Scientist: The binder covers a mostly helical surface of bacterial carboxymuconolactone decarboxylase, where nonpolar patches lie among charged and polar side chains.

The target is: MTQFPIHTVDTAPEGSRPFIAGARAAFGLVPNLVGEFAESPAVIEGYRSLAGAYQKSDLTPLEREIVLIAASVENACHYCVAAHTTVTQGQHLDQTVIQAVRNGGPIADARLEALRDFATRVVRERGWVSDADVNRLIGAGYTAGNVLEVVLGVGLKTISNYVNHIAETPVDAAFQANAFTPRKAA

The starting minibinder is: DDDFDDDDREIARRFLRALAAFADSDGDDGDTEFVEAVLDAYEKDNDKDMDEFDEEDYLQLAVLYLSMLI

Modelled complex:
Amino acid sequence: MTQFPIHTVDTAPEGSRPFIAGARAAFGLVPNLVGEFAESPAVIEGYRSLAGAYQKSDLTPLEREIVLIAASVENACHYCVAAHTTVTQGQHLDQTVIQAVRNGGPIADARLEALRDFATRVVRERGWVSDADVNRLIGAGYTAGNVLEVVLGVGLKTISNYVNHIAETPVDAAFQANAFTPRKAA
Amino acid sequence: DDDFDDDDREIARRFLRALAAFADSDGDDGDTEFVEAVLDAYEKDNDKDMDEFDEEDYLQLAVLYLSMLI
């Protein structure tokens, strides 16, 4: 839709231009989602702040991506699933695990499966998980801090998943090899 | 293959130039705080200081930066 343009540094609102310019300088391209975020300087700045905080979590790189992909699968965001799958390949993360997350589980490793399941339940239940759900994650070896860090990752992906749904973000060419067709949960 | 190709070297070099530009800007232009968060996360995850980074590290930083944008 023309209501949600994919901005460049030249078309973006003034307050967003530094963030777009930074992405272009650093990577040589601006992801379509980032170009859409730029319509609101508050959104592009806020999202980057939360993303930075999430990367400081005690979760491992693989665990951080499990949470983001699991949330995106549950929210049926094909853009984020394709984009993050591509990124996990660039990070050399375990693709057997990533493909299991894309397929809705289960992950063979029981600890990582507990994480995937918990993240999925947080999204599905809008945070109304049971004490038993929390205890399963803790019992798998995660901390109370990790529980909150999963919520942070779910929050981050809620922003991007919803923007992609509303703006109908086209999947960038760079992510097309990992295209994803969402399935509605029964 | 696992070989470091010309496209990977260009990505790493581009990210290096972006880091240098952010360091020289006095923190008011671009994504200085965000870039610092990317560096801090990478250094923590890899138990490695920036002065130890090789080309693969800068490629991984560029990929991490991209992952945090989306």

Colleague: All structures and binding outcomes here are computed predictions, not measurements.

Scientist: What's the likely effect of the binder mutations Asp31→Gly and Val63→Tyr?

Colleague: Likely a gain in binding, so this design becomes the baseline. In helix 2, Gly31 gives up a salt bridge to target Arg48. In helix 3, the larger Tyr63 keeps target Val87 and Gly90 and also reaches Phe27. That aromatic contact may help, though neither mutation is isolated.

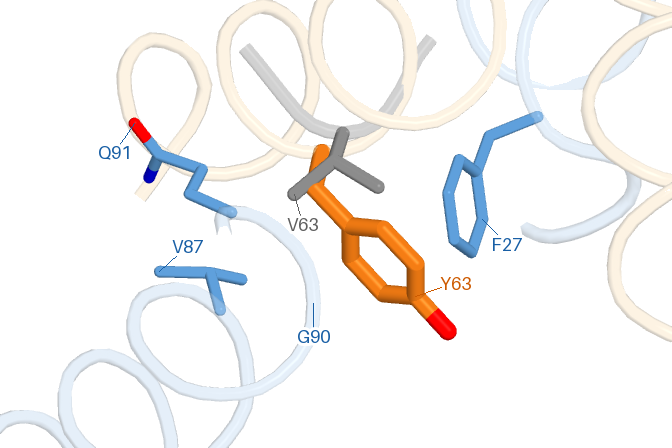
Val63→Tyr, old side chain gray and new orange, with target Phe27, Val87, Gly90 and Gln91 in blue. Only one of the repeated predictions is pictured each time, with dashes for its possible hydrogen bonds; the discussion ignores those that don't recur across predictions.

Scientist: Would Ile11→Trp, Asp29→Gln and Gly31→Ala help or hurt?

Colleague: Hurt badly, the predictions say. Trp11 in helix 1 still meets target Phe27, loop residue 29 stops grazing target Pro18, and Ala31 adds little. Binder Arg14 loses target Ala25, Phe27 and Gly28, perhaps displaced by the bulky tryptophan.

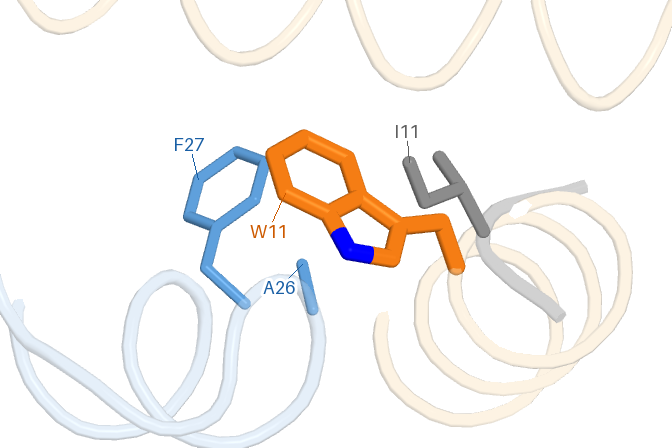
Ile11→Trp beside target Ala26 and Phe27.

Scientist: Will the target be bound less tightly after Arg14→Tyr and Tyr63→Arg?

Colleague: Yes, far less tightly, as modelled. Arg14 lies along target Ala25 through Gly28, whereas tyrosine reaches only Ala25. Arg63 hydrogen-bonds to the backbone of target Gly90 but leaves Phe27. Both mutations uncover that ring, a plausible cost.

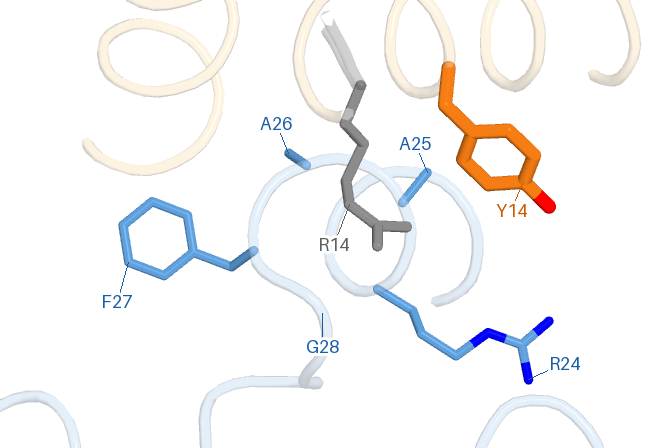
Arg14→Tyr with target Arg24 through Gly28.

Scientist: Are Phe22→Leu, Ala41→Leu and Asp45→Ile gain-of-affinity mutations?

Colleague: No, together they sharply reduce predicted affinity. Leu22 loses target Gly22, and Leu41 shifts from target Gln55 to Lys56. Also in helix 2, the uncharged Ile45 forfeits aspartate's salt bridge to target Arg64 and its contact with Pro61.

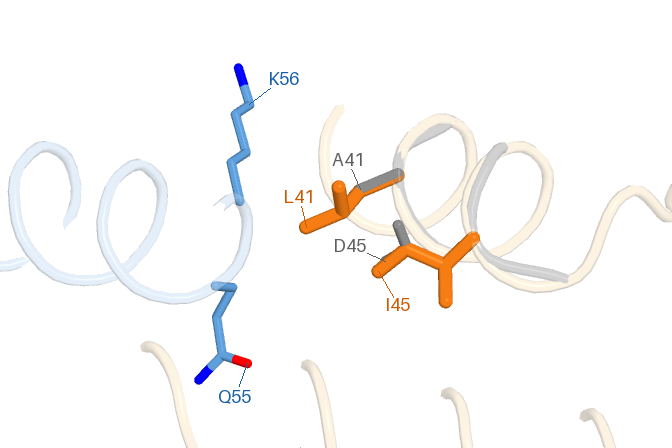
Asp45→Ile and Ala41→Leu near target Gln55 and Lys56, with the old binder overlaid on the new pose.

Scientist: What's the binding outcome of Arg14→Glu and Asp45→Glu?

Colleague: A large predicted reduction. Glu14 only skims the target stretch that arginine covers. Glu45 retains target Pro61 but loses the bridge to Arg64 despite keeping its charge, suggesting that side-chain length matters there.

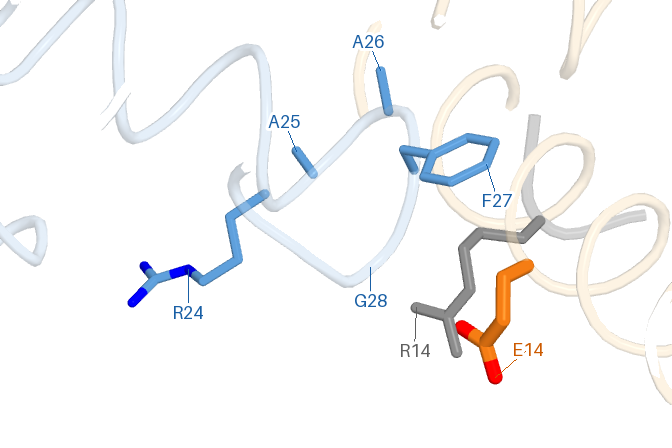
Arg14→Glu with target Arg24 through Gly28.

Scientist: What's the likely effect of Asp54→Thr and Leu64→Phe?

Colleague: Likely no real change, and the baseline stays. Loop residue 54 makes no lasting target contact either way, while Phe64 meets target Gln55 and Gln91 just as leucine does.

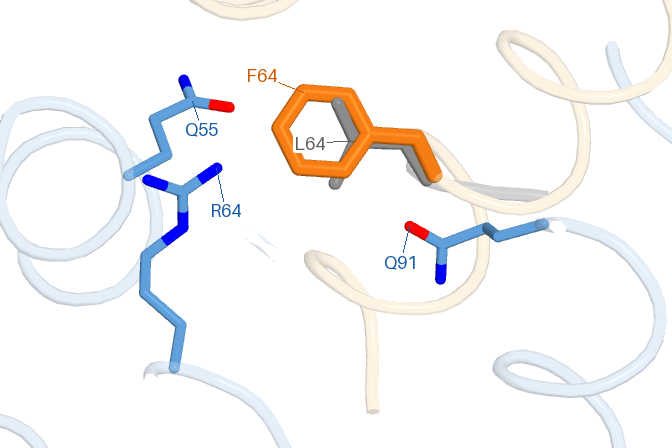
Leu64→Phe among target Gln55, Arg64 and Gln91.

Scientist: Would Phe34→Trp and Tyr63→Leu help or hurt the interaction?

Colleague: They're expected to hurt. Trp34 in helix 2 keeps target Arg48 but loses Ala51. Leu63 rests against target Gly90 and Gln91, leaving Phe27 and Val87, perhaps because it lacks tyrosine's reach.

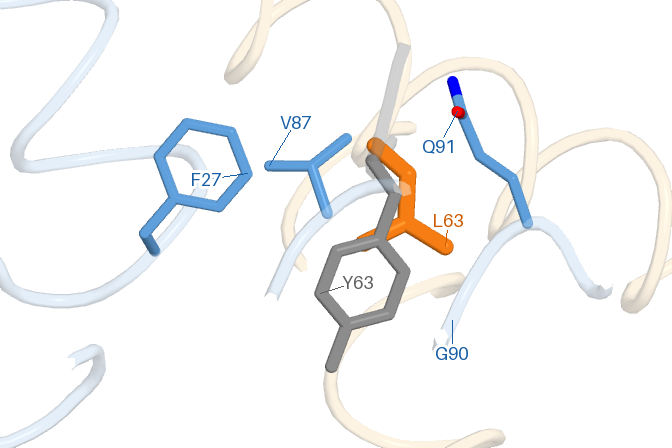
Tyr63→Leu with target Phe27, Val87, Gly90 and Gln91.

Scientist: Will binding be less tight after Phe15→Met, Leu66→Phe and Leu69→Ala?

Colleague: No, it's predicted to be about equally tight, and these aren't kept. Met15 preserves contact with target Ala26. Phe66 trades target Phe175 for Leu29 while keeping Phe27, Pro31 and Val87. The small Ala69 loses packing against target Ala23 and Arg48, a loss apparently tolerated or offset.

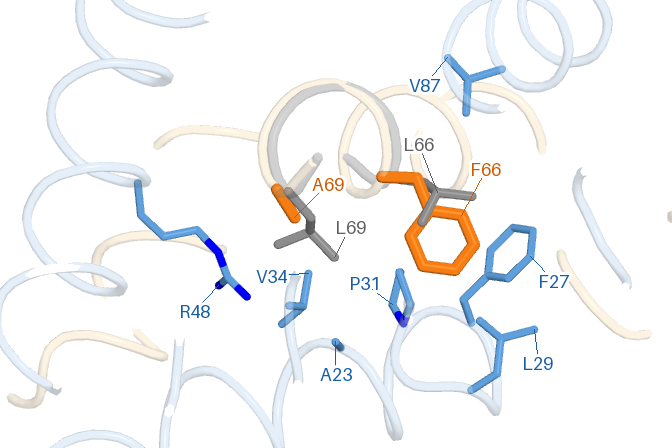
Leu66→Phe and Leu69→Ala with target Ala23, Phe27, Leu29, Pro31, Arg48 and Val87.

Scientist: Does Arg14→Leu with Leu59→Phe gain affinity?

Colleague: No, computed affinity drops steeply. Leu14 merely brushes target Ala25 through Phe27, and Phe59, at a previously unengaged position, hardly reaches target Gly90. Binder Ala62 and Tyr63 also lose target Phe27. Extra hydrophobicity seems no substitute for fit.

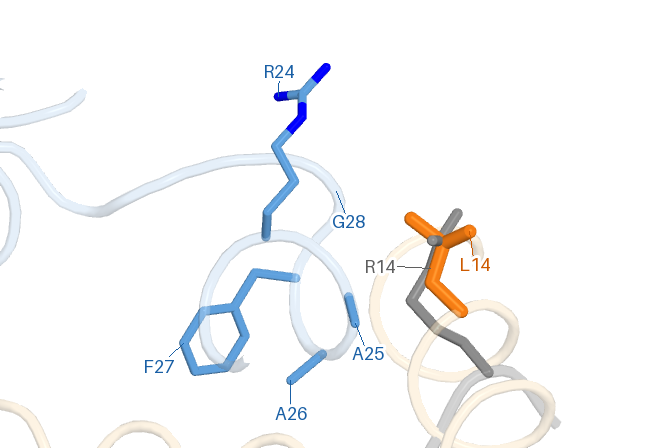
Arg14→Leu with target Arg24 through Gly28.

Scientist: What's the binding outcome of Phe34→Leu, Gln60→Asn and Ala62→Glu?

Colleague: A large reduction is predicted. Leu34 keeps phenylalanine's partners, but the shorter Asn60 in helix 3 slips from target Gln91. Glu62 puts a charge against target Phe27, probably a poor match, and binder Ile11 and Phe15 lose their packing.

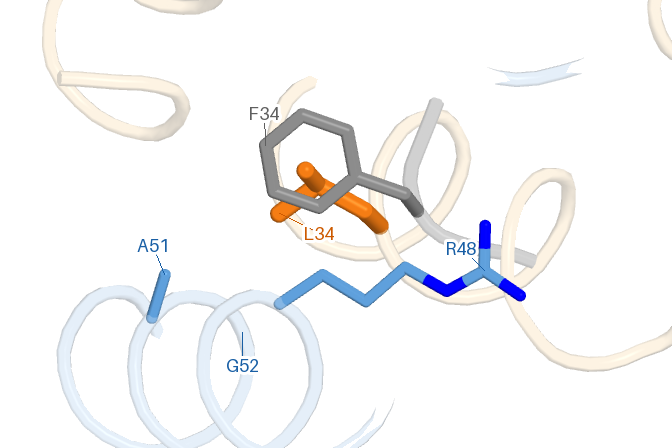
Phe34→Leu beside target Arg48, Ala51 and Gly52.

Scientist: What's the likely effect of Phe22→His, Leu59→Ser and Ile70→Met?

Colleague: Likely no meaningful shift in binding, so the baseline holds. His22 loses target Gly22, and position 59 stays unengaged. The terminal Met70 keeps isoleucine's contacts, adding target Phe175 and a hydrogen bond from its own backbone to target Ser160. Gains and losses may cancel.

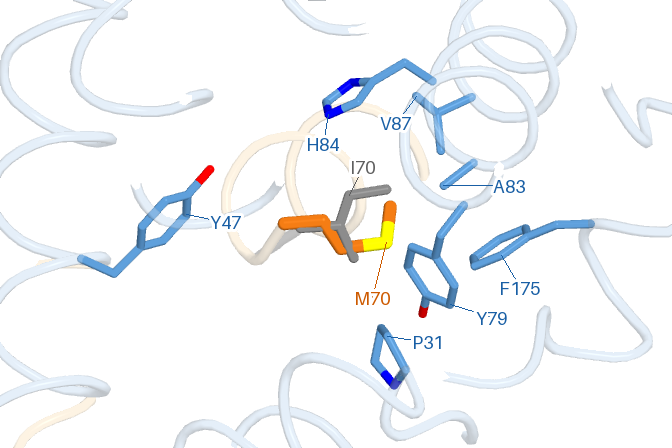
Ile70→Met with target Pro31, Tyr47, Ala83 and Phe175.

Scientist: Would Gly30→Pro, Phe34→Gln and Lys44→Arg help or hurt?

Colleague: Help, by prediction, making this design the baseline. Pro30 settles against target Pro18 and Phe19, where glycine offers little, and may stiffen the start of helix 2. Gln34 adds a hydrogen bond to target Arg48. Arg44 exchanges a salt bridge with target Asp58 for hydrogen bonds to the backbone of Gln55, Lys56 and Ser57, though it nears the target's like-charged Arg64. Any of these mutations could contribute.

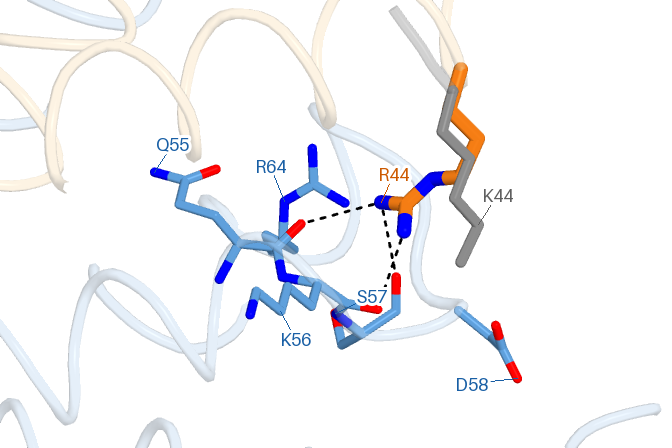
Lys44→Arg with target Gln55 through Asp58 and Arg64.

Scientist: Will the target be bound less tightly after Arg44→Tyr and Leu66→Pro?

Colleague: Yes, predicted binding is far weaker. No reliable arrangement of the complex emerges, so new contacts can't explain it. Proline probably disrupts helix 3 where Leu66 meets the target's nonpolar patch, and tyrosine is unlikely to reproduce arginine's hydrogen bonds.

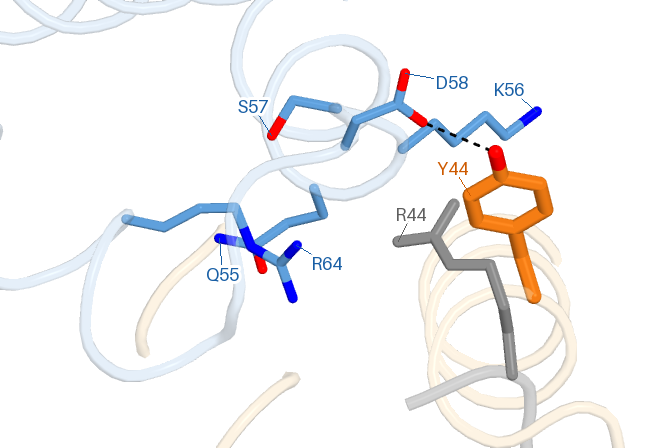
Arg44→Tyr with target Gln55 through Asp58 and Arg64.

Scientist: Are Leu16→Lys, Glu56→Leu and Gln60→Lys gain-of-affinity mutations?

Colleague: Yes, jointly they improve predicted affinity and join the baseline. In helix 3, Leu56 replaces a hydrogen bond to target His92 with packing, while Lys60 keeps target Gln91 and extends to His92. Their aliphatic portions may suit that ring. Position 16 in helix 1 stays off the interface.

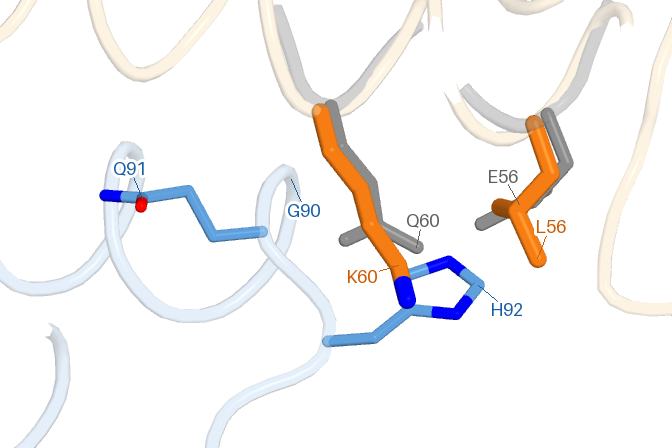
Gln60→Lys and Glu56→Leu beside target Gly90, Gln91 and His92.

Scientist: What's the binding outcome of Asp29→Glu, Tyr63→Arg and Leu66→Phe?

Colleague: A large computed reduction. Glu29 drifts from target Pro18, Arg63 again swaps target Phe27 for a hydrogen bond to Gly90's backbone, and Phe66 gains target Pro31 but loses Val87 and Phe175. Phe66 is tolerated in an earlier design, so suspicion falls on Arg63, without proof.

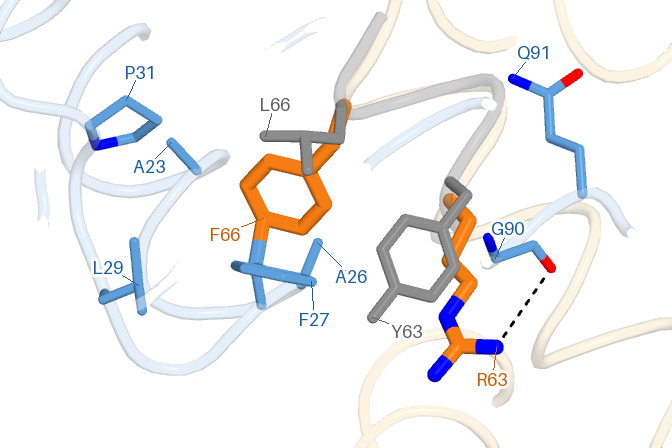
Leu66→Phe and Tyr63→Arg with target Phe27, Pro31, Gly90 and Gln91.

Scientist: Which design is best overall?

Colleague: The one combining Leu16→Lys, Gly30→Pro, Asp31→Gly, Phe34→Gln, Lys44→Arg, Glu56→Leu, Gln60→Lys and Val63→Tyr. Its interface is confidently modelled, and its predicted binding is far better than the starting design's.

Its sequence is: DDDFDDDDREIARRFKRALAAFADSDGDDPGTEQVEAVLDAYERDNDKDMDEFDELDYLKLAYLYLSMLI

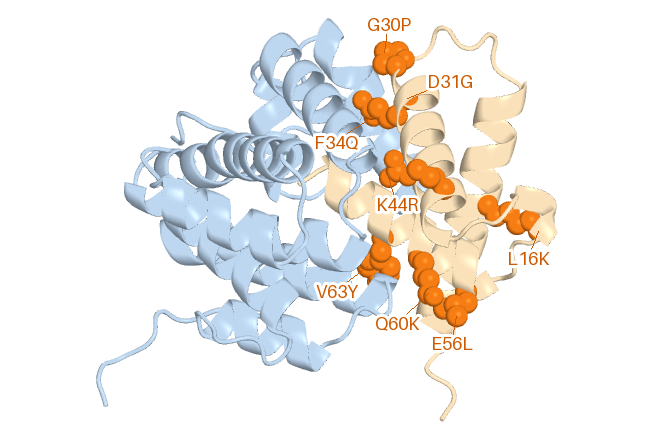
The final complex, target pale blue and binder pale orange, with side chains that differ from the start as orange spheres.

Scientist: So what does this target want from a binder?

Colleague: The mutations come in groups, so individual preferences are inferences. The predictions favor surrounding target Phe27 with the binder's nonpolar Ile11 and Leu66, long Arg14, small Ala62 and aromatic Tyr63. At binder position 70, isoleucine or methionine covers target Pro31 and Ala83 while its backbone hydrogen-bonds to target Tyr47 and Lys157.

Along helix 2, they favor Pro30 against target Phe19, polar Gln34 at target Arg48, Arg44 donating hydrogen bonds to the target backbone, and short, acidic Asp45 opposite target Arg64. In helix 3, Leu56 and Lys60 supply packing around target His92.

They argue against replacing binder Arg14 or Asp45, placing charges at 62 or 63, crowding position 11, or putting proline at 66 within helix 3.